Side-chain replacements in a minibinder against PleD

The target was the response regulator PleD, modeled with this sequence: MPSRDDILHAKILVVDDSADNVELMLEILREAGYTDVSSTMLPEQVCPMHRQHCYDLILLDLQMPGLNGFQVMKGLKEIEQGGYLPVLALTAQPSFKIAALEAGARDFISKPFDLLEVHKRIHNMLEVRLL

The starting minibinder had this sequence: MPRPLAELVDRFIASGRSSPAAIRAAIEKLARLFNRIMRRTRPRPARSEVIRAFVRNLRRLRRLRQ

All structures and outcomes described here are computed predictions, not measurements.

The first step made the binder replacements Ile27Val and Leu58Tyr, and the predicted binding outlook was strongly negative compared with the starting design. Ile27 had rested against target Glu31, which the shorter valine no longer reliably reached. Tyr58 kept leucine's contacts with target Glu27 and Glu31, but nearby binder Arg62 lost its hydrogen bond to the Glu27 backbone. Either replacement could have been responsible.

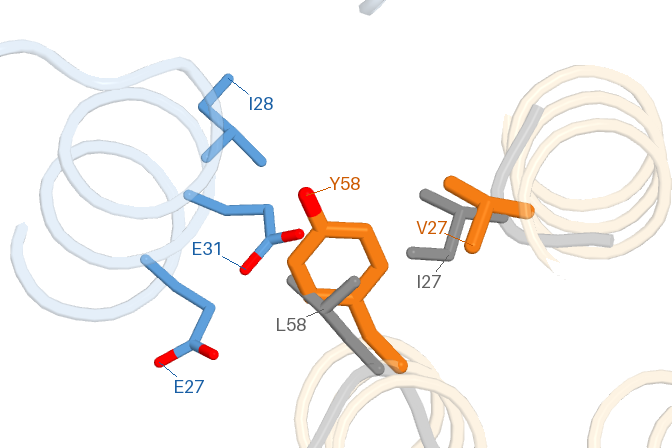
Leu58Tyr and Ile27Val with target Glu27, Ile28 and Glu31, showing old side chains in gray, new ones in orange and target residues in blue. The close-ups each come from a single predicted structure, whose polar contacts are dashed; a bond that most other predictions lack is treated as absent in the text.

According to the prediction, the variant with Arg32Lys, Arg52Met and Arg62Ala bound worse than the starting design. Lys32 still touched target Leu116, and Met52 still touched target Asp20. However, the salt bridges from position 52 to Asp20 and from position 62 to target Glu27 and Glu31 disappeared, suggesting a cost to leaving these acidic groups with fewer partners.

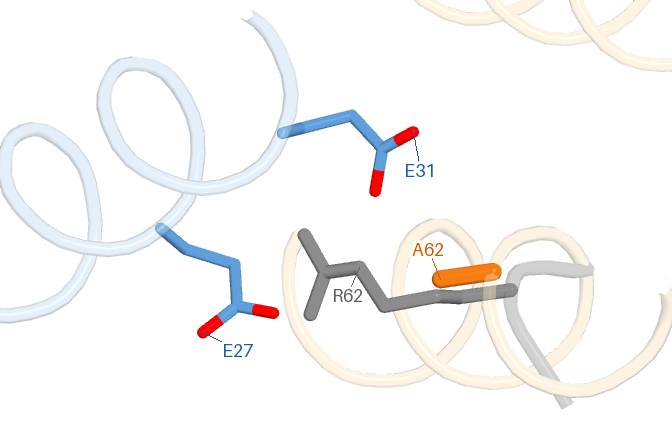
Arg62Ala with target Glu27 and Glu31.

Phe34Tyr with Asn35Asp seemed, in the model, to strongly disfavor complex formation relative to the starting design. The variant could not be placed reliably. Phe34 had lain against target Leu24 and Leu115, while Asn35 had hydrogen-bonded to target Asp114 and the Leu115 backbone. A hydroxyl among leucines and a negative charge beside an aspartate were both plausible liabilities.

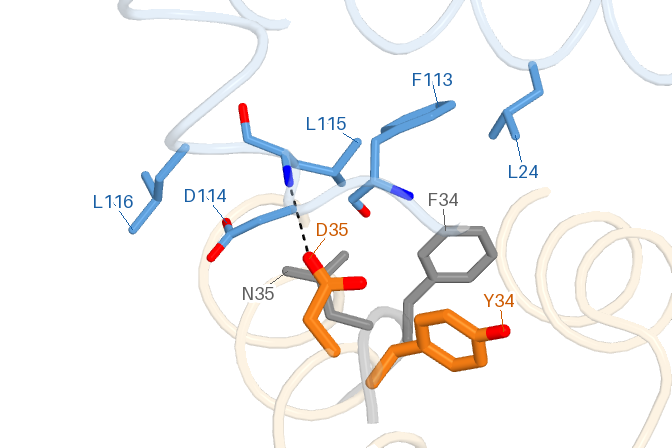
Asn35Asp and Phe34Tyr with target Leu24, Asp114 and Leu115.

Modeling suggested that Arg52Pro, Arg59Ser and Arg65Phe together greatly loosened binding versus the starting design. No dependable arrangement emerged. These arginines of the binder's third helix had formed salt bridges with target Asp20, Glu23, Glu27 and Glu31. Besides the loss of charge, proline may have disrupted the helix itself.

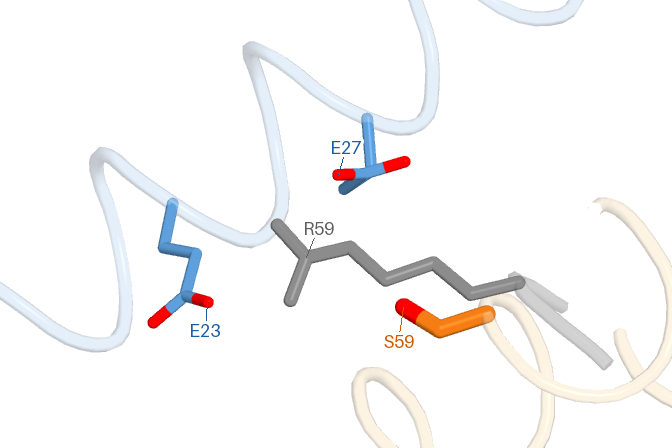
Arg59Ser with target Glu23 and Glu27.

For Arg52Gln, Phe54Tyr and Leu58Gln, the computed binding outlook was far poorer than for the starting design, and the binder's position was uncertain. Phe54 had occupied a hydrophobic patch formed by target Leu24, Ile28 and Leu115, where a hydroxyl might lack a partner. The glutamines removed a charge facing target Asp20 and a nonpolar surface facing target Glu27 and Glu31.

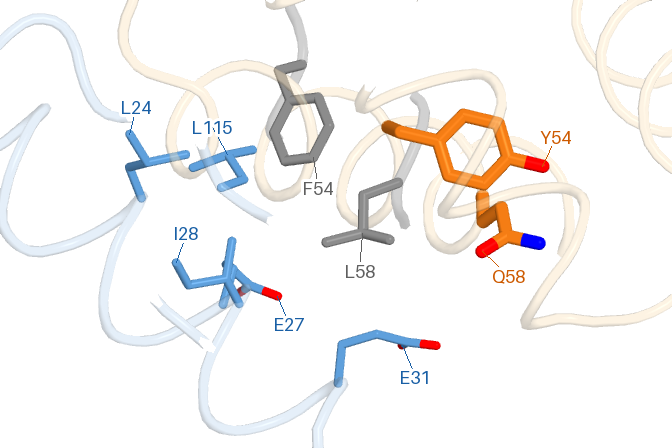
Phe54Tyr and Leu58Gln, overlaid on the earlier pose, with target Leu24, Glu27, Ile28, Glu31 and Leu115.

The Glu28Ala and Val55Lys variant was predicted to bind far worse than the starting design, with no well-defined complex. Binder Glu28 had only grazed target Leu116, whereas Val55 had sat against target Glu23 and Glu27. Lysine offered a complementary charge, but may have been too long for that space.

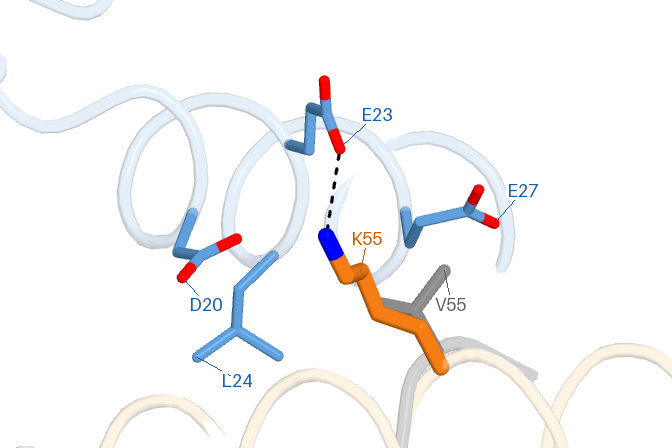
Val55Lys with target Asp20, Glu23, Leu24 and Glu27.

Ile27Lys with Phe54Trp seemed to leave predicted complex formation about unchanged, and the starting design was kept. Lys27 added a salt bridge to target Glu31, and Trp54 covered the hydrophobic patch while also reaching target Glu27. Losses elsewhere may have offset these gains, including the bridge from binder Arg65 to Glu31 and the hydrogen bond from binder Arg62 to the target backbone.

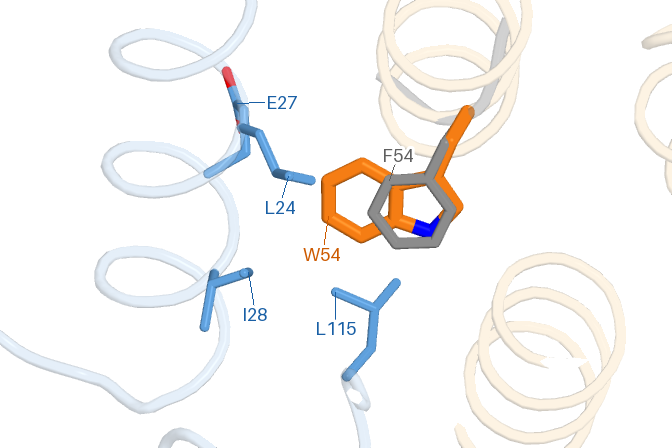
Phe54Trp with target Leu24, Glu27, Ile28 and Leu115.

The model indicated that Arg39Tyr, Val55Ala and Arg62Ile loosened binding sharply versus the starting design, leaving no trustworthy placement. Arg39 had merely brushed target Pro112 and Asp114. The likelier costs were a smaller side chain against target Glu23 and Glu27 at position 55 and the removal of the salt bridges at position 62, although the effects could not be separated.

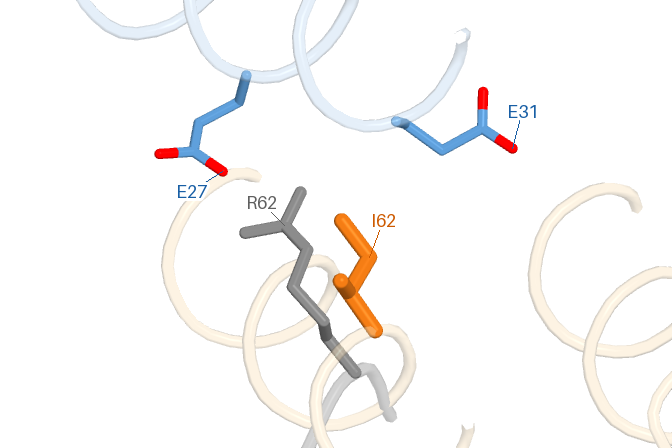
Arg62Ile with target Glu27 and Glu31.

The next step paired Ala31Tyr with Ser48Gly, and its predicted binding outlook was positive, making it the best design so far. On the binder's second helix, Ala31 had touched only target Leu115, whereas tyrosine also reached target Ile28 and Leu116. Gly48 gave up serine's hydrogen bond to target Asp20. Broader hydrophobic coverage offered a plausible explanation, but neither replacement was tested alone. Both were carried forward.

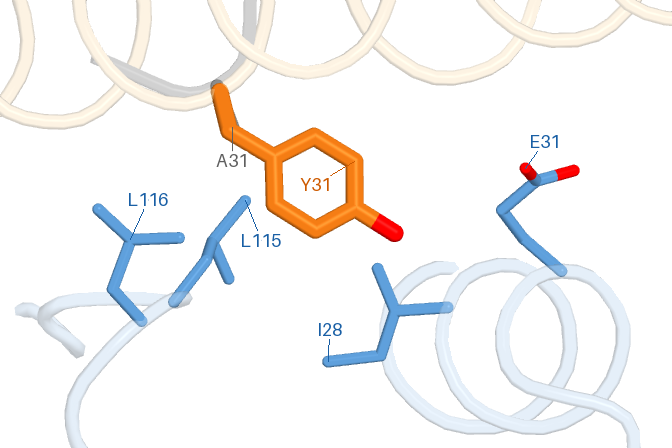
Ala31Tyr with target Ile28, Glu31, Leu115 and Leu116.

According to the prediction, adding Phe34His and Arg62Met made binding far worse than in the best design so far. The complex was not reliably defined. Histidine put a smaller, more polar ring where Phe34 had met target Leu24 and Leu115. Methionine removed the charge that had paired with target Glu27 and Glu31, though that charge had also lain close to the target's positive Arg30.

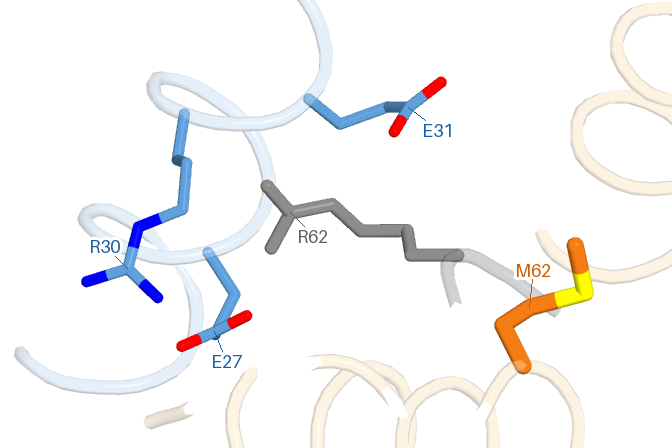
Arg62Met, overlaid on the earlier pose, with target Glu27, Arg30 and Glu31.

Relative to the same best design, Phe34His, Pro45Glu and Arg62Met seemed to favor complex formation in the model, and all three were carried forward. His34 kept contact with target Leu115 but not Leu24. Met62 lay against target Arg30 and Glu31, without arginine's salt bridges or its likely repulsion from Arg30. Binder Tyr31 gained a hydrogen bond to Glu31, while binder Val55 and Leu58 reached target Leu24 and Ile28, respectively.

Only Pro45Glu distinguished this variant from the preceding one, so it made the difference in this background. Its contacts did not explain why, since neither residue at position 45 steadily touched the target. Replacing proline may have altered the start of the third helix and the way that helix settled.

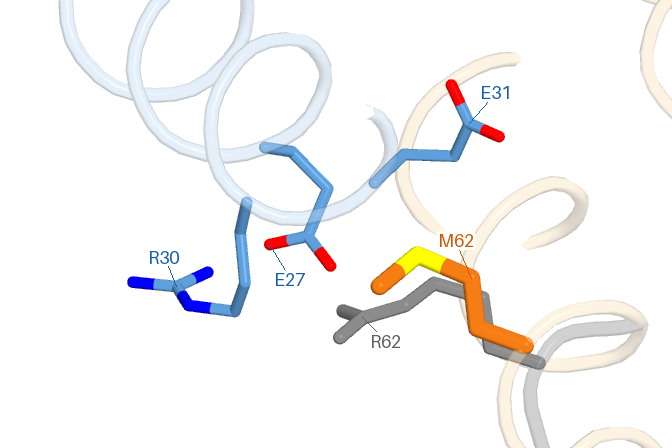
Arg62Met with target Glu27, Arg30 and Glu31.

The modeled complex suggested that Arg32Met with Phe54His greatly loosened binding versus the new best design. The binder shifted, position 32 left target Leu116, and position 54 lost its hold on target Leu24, Ile28 and Leu115. Binder Tyr31 also lost a hydrogen bond to target His119. Histidine may have been too polar to substitute for phenylalanine on this patch.

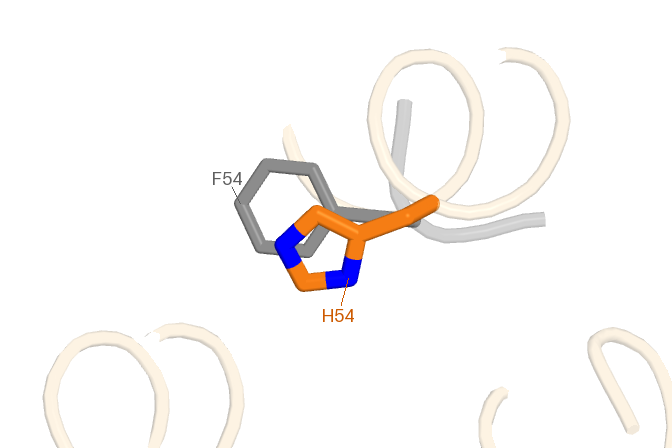
Phe54His, with the earlier binder overlaid on the variant's pose.

With Arg32Ala and Ile51Phe, the expected binding outlook was strongly negative against the best design so far, and the model found no convincing fit. Alanine removed most of the side chain that had met target Leu116. Ile51 had fitted against target Asp20 and Leu24, where a rigid aromatic ring may have caused crowding.

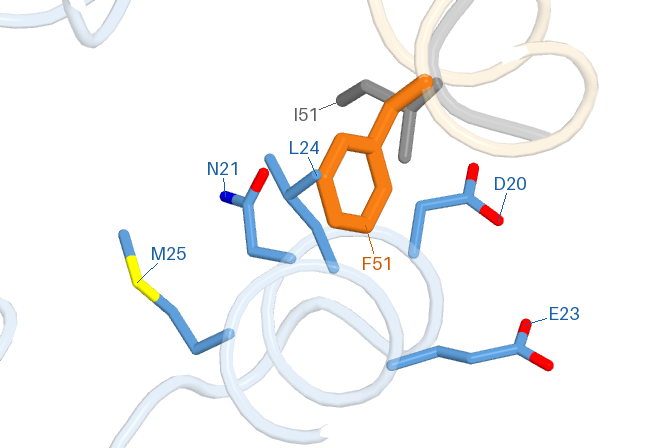
Ile51Phe, overlaid on the earlier pose, with target Asp20, Asn21, Glu23, Leu24 and Met25.

The variant carrying Ile27Met, Arg52Glu and Arg65Lys was predicted to bind far worse than the best design so far. Its placement remained unresolved. The replacements at positions 27 and 65, which had both contacted target Glu31, were fairly conservative. Glu52, however, reversed the charge that had paired with target Asp20, making repulsion a plausible contributor.

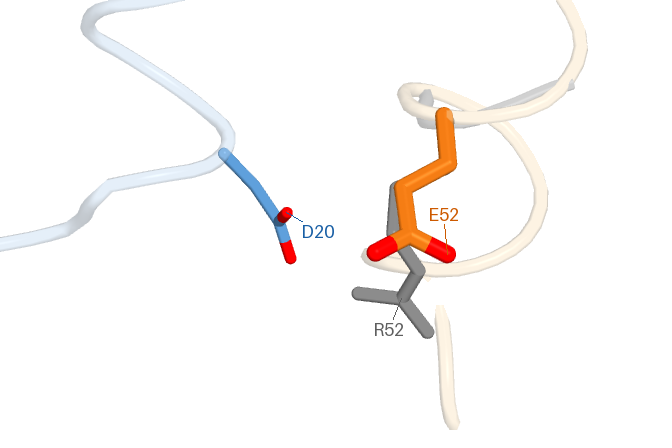
Arg52Glu, overlaid on the earlier pose, with target Asp20.

Leu58Ile, Met62Lys and Arg65Tyr appeared to strongly disfavor modeled complex formation relative to the best design so far. Lys62 formed a salt bridge with target Glu27, but position 58 lost target Ile28 and binder Val55 lost target Leu24. Tyr65 kept neither arginine's salt bridge to target Glu31 nor its hydrogen bond to that residue's backbone. The new charge pair apparently could not compensate.

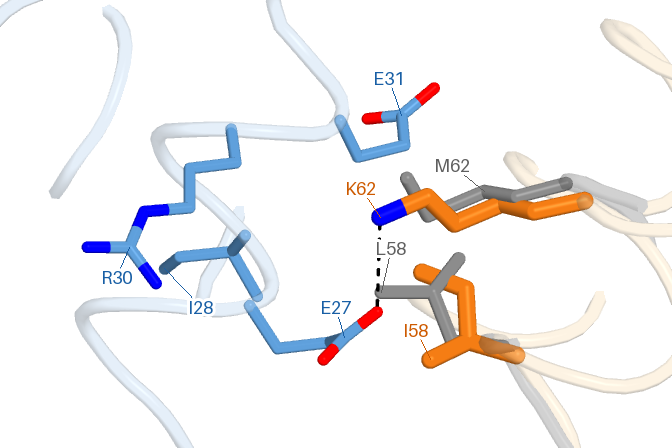
Leu58Ile and Met62Lys with target Glu27, Ile28, Arg30 and Glu31.

The computed complex suggested that Ile37Leu with Arg65Leu left binding much looser than in the best design so far. Position 37 had no lasting target contact before or after, while Leu65 lost arginine's polar bonds to target Glu31. That loss was the more visible explanation, although an effect of Leu37 within the binder could not be excluded.

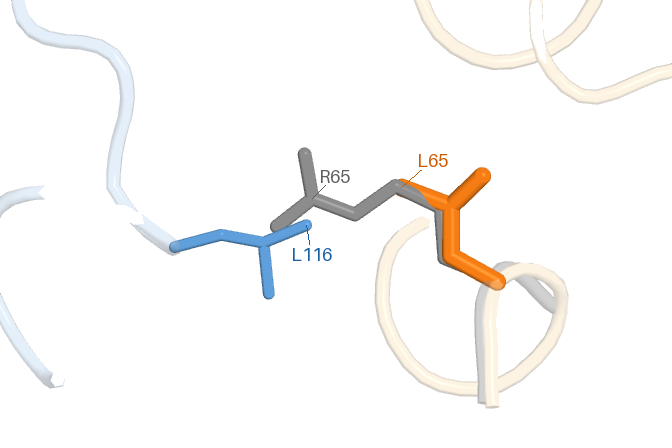
Arg65Leu with target Leu116, the earlier binder overlaid on the variant's pose.

Met38Leu with Phe54Arg had a much poorer predicted binding outlook than the best design so far, and no reliable complex was obtained. Met38 had rested on Pro112 in a target loop, a contact the shorter leucine might not preserve. Arginine brought a charge to the position facing target Leu24, Ile28 and Leu115, where giving up its surrounding water would probably be costly.

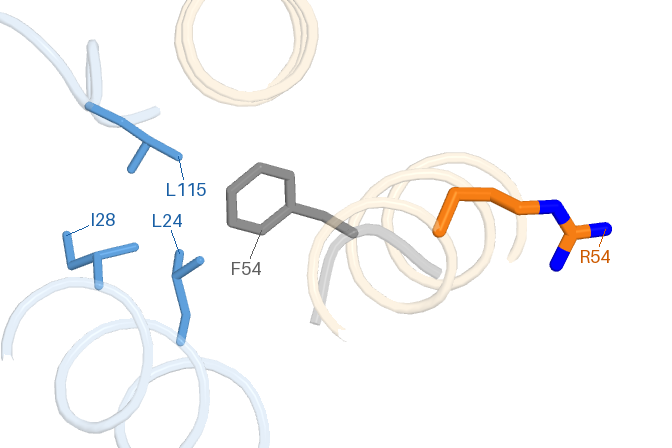
Phe54Arg, overlaid on the earlier pose, with target Leu24, Ile28 and Leu115.

According to the prediction, the variant with Phe12Tyr, Tyr31Gln and Arg65Leu bound far worse than the best design so far. Position 12, in the first helix, made no lasting target contact in either form. Gln31 still touched target Leu115 and Leu116, but lost tyrosine's contact with target Ile28 and its hydrogen bonds to target Glu31 and His119. Because Leu65 again gave up Glu31, the cost of removing the ring was uncertain.

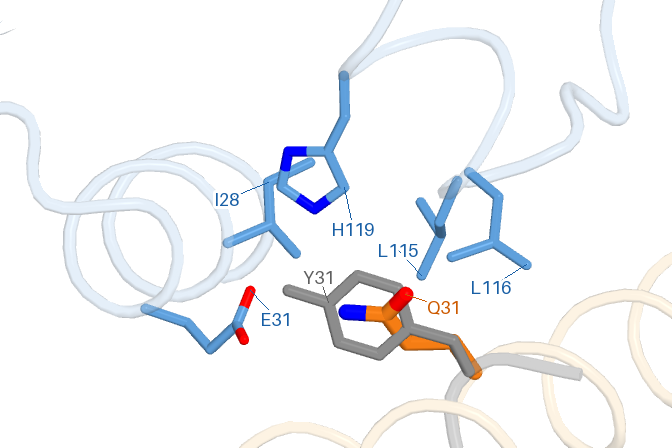
Tyr31Gln with target Ile28, Glu31, Leu115, Leu116 and His119.

Relative to the best design so far, Ile27Tyr, Leu58Gln and Arg65Gln seemed to strongly disfavor the modeled complex. All three positions had contacted target Glu31, but the binder now sat differently. Tyr27 and Gln58 hydrogen-bonded to the backbone of target Phe113 and touched target Asp114 and Leu115, respectively, while Gln65 only skimmed target Leu116. These new contacts apparently did not make up for those lost along the target helix.

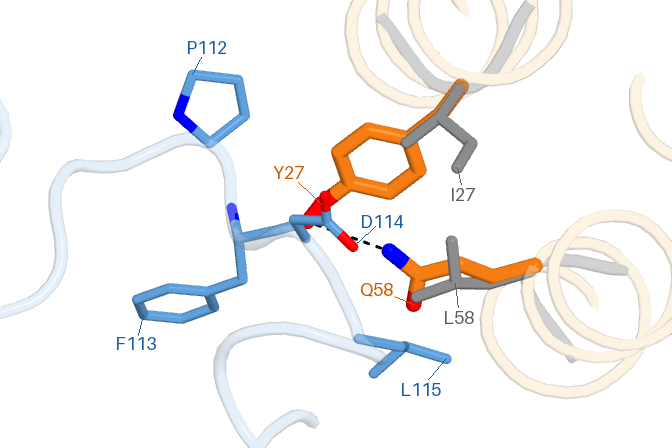
Leu58Gln and Ile27Tyr with target Pro112, Phe113, Asp114 and Leu115, the earlier binder overlaid on the variant's pose.

The best design overall carried Ala31Tyr, Phe34His, Pro45Glu, Ser48Gly and Arg62Met. Its interface was modeled with confidence, and it was predicted to bind far better than the starting design. Its sequence was: MPRPLAELVDRFIASGRSSPAAIRAAIEKLYRLHNRIMRRTRPREARGEVIRAFVRNLRRLMRLRQ

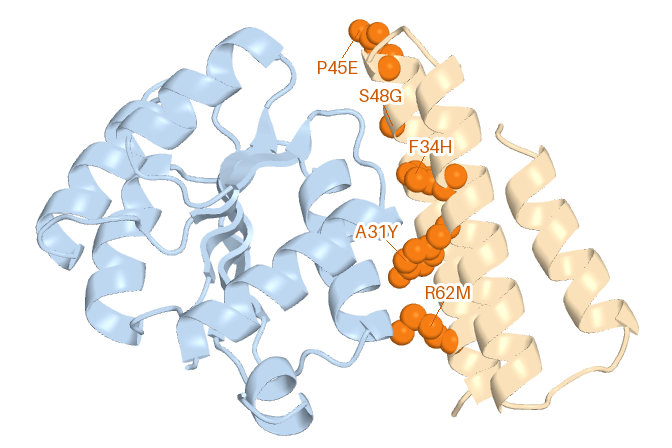
The final complex, with the target in pale blue, the binder in pale orange and side chains that differ from the start as orange spheres.

The predictions favored a binder that covered the hydrophobic patch around target Leu24, Ile28 and Leu115. That meant a largely nonpolar aromatic ring at binder position 54, flanked by the aliphatic Ile51, Val55 and Leu58, and a tyrosine at position 31 that could both cover nonpolar surface and hydrogen-bond to target Glu31 and His119. Binder Arg32, His34, Asn35 and Met38 met the target's stretch from Pro112 to Leu116, with the neutral amide of Asn35 supplying hydrogen bonds.

Along the target's acidic helix, the predictions favored arginines at binder positions 52, 59 and 65, paired with target Asp20, Glu23, Glu27 and Glu31. Methionine at 62 and histidine at 34 were favored together only when glutamate also replaced binder Pro45. Because replacements came in groups, the cautions were inferences, but the model generally disfavored polar or charged groups at 54, acidic residues at 35 or 52, added bulk at 51, 55 or 58, and the replacement of Arg65.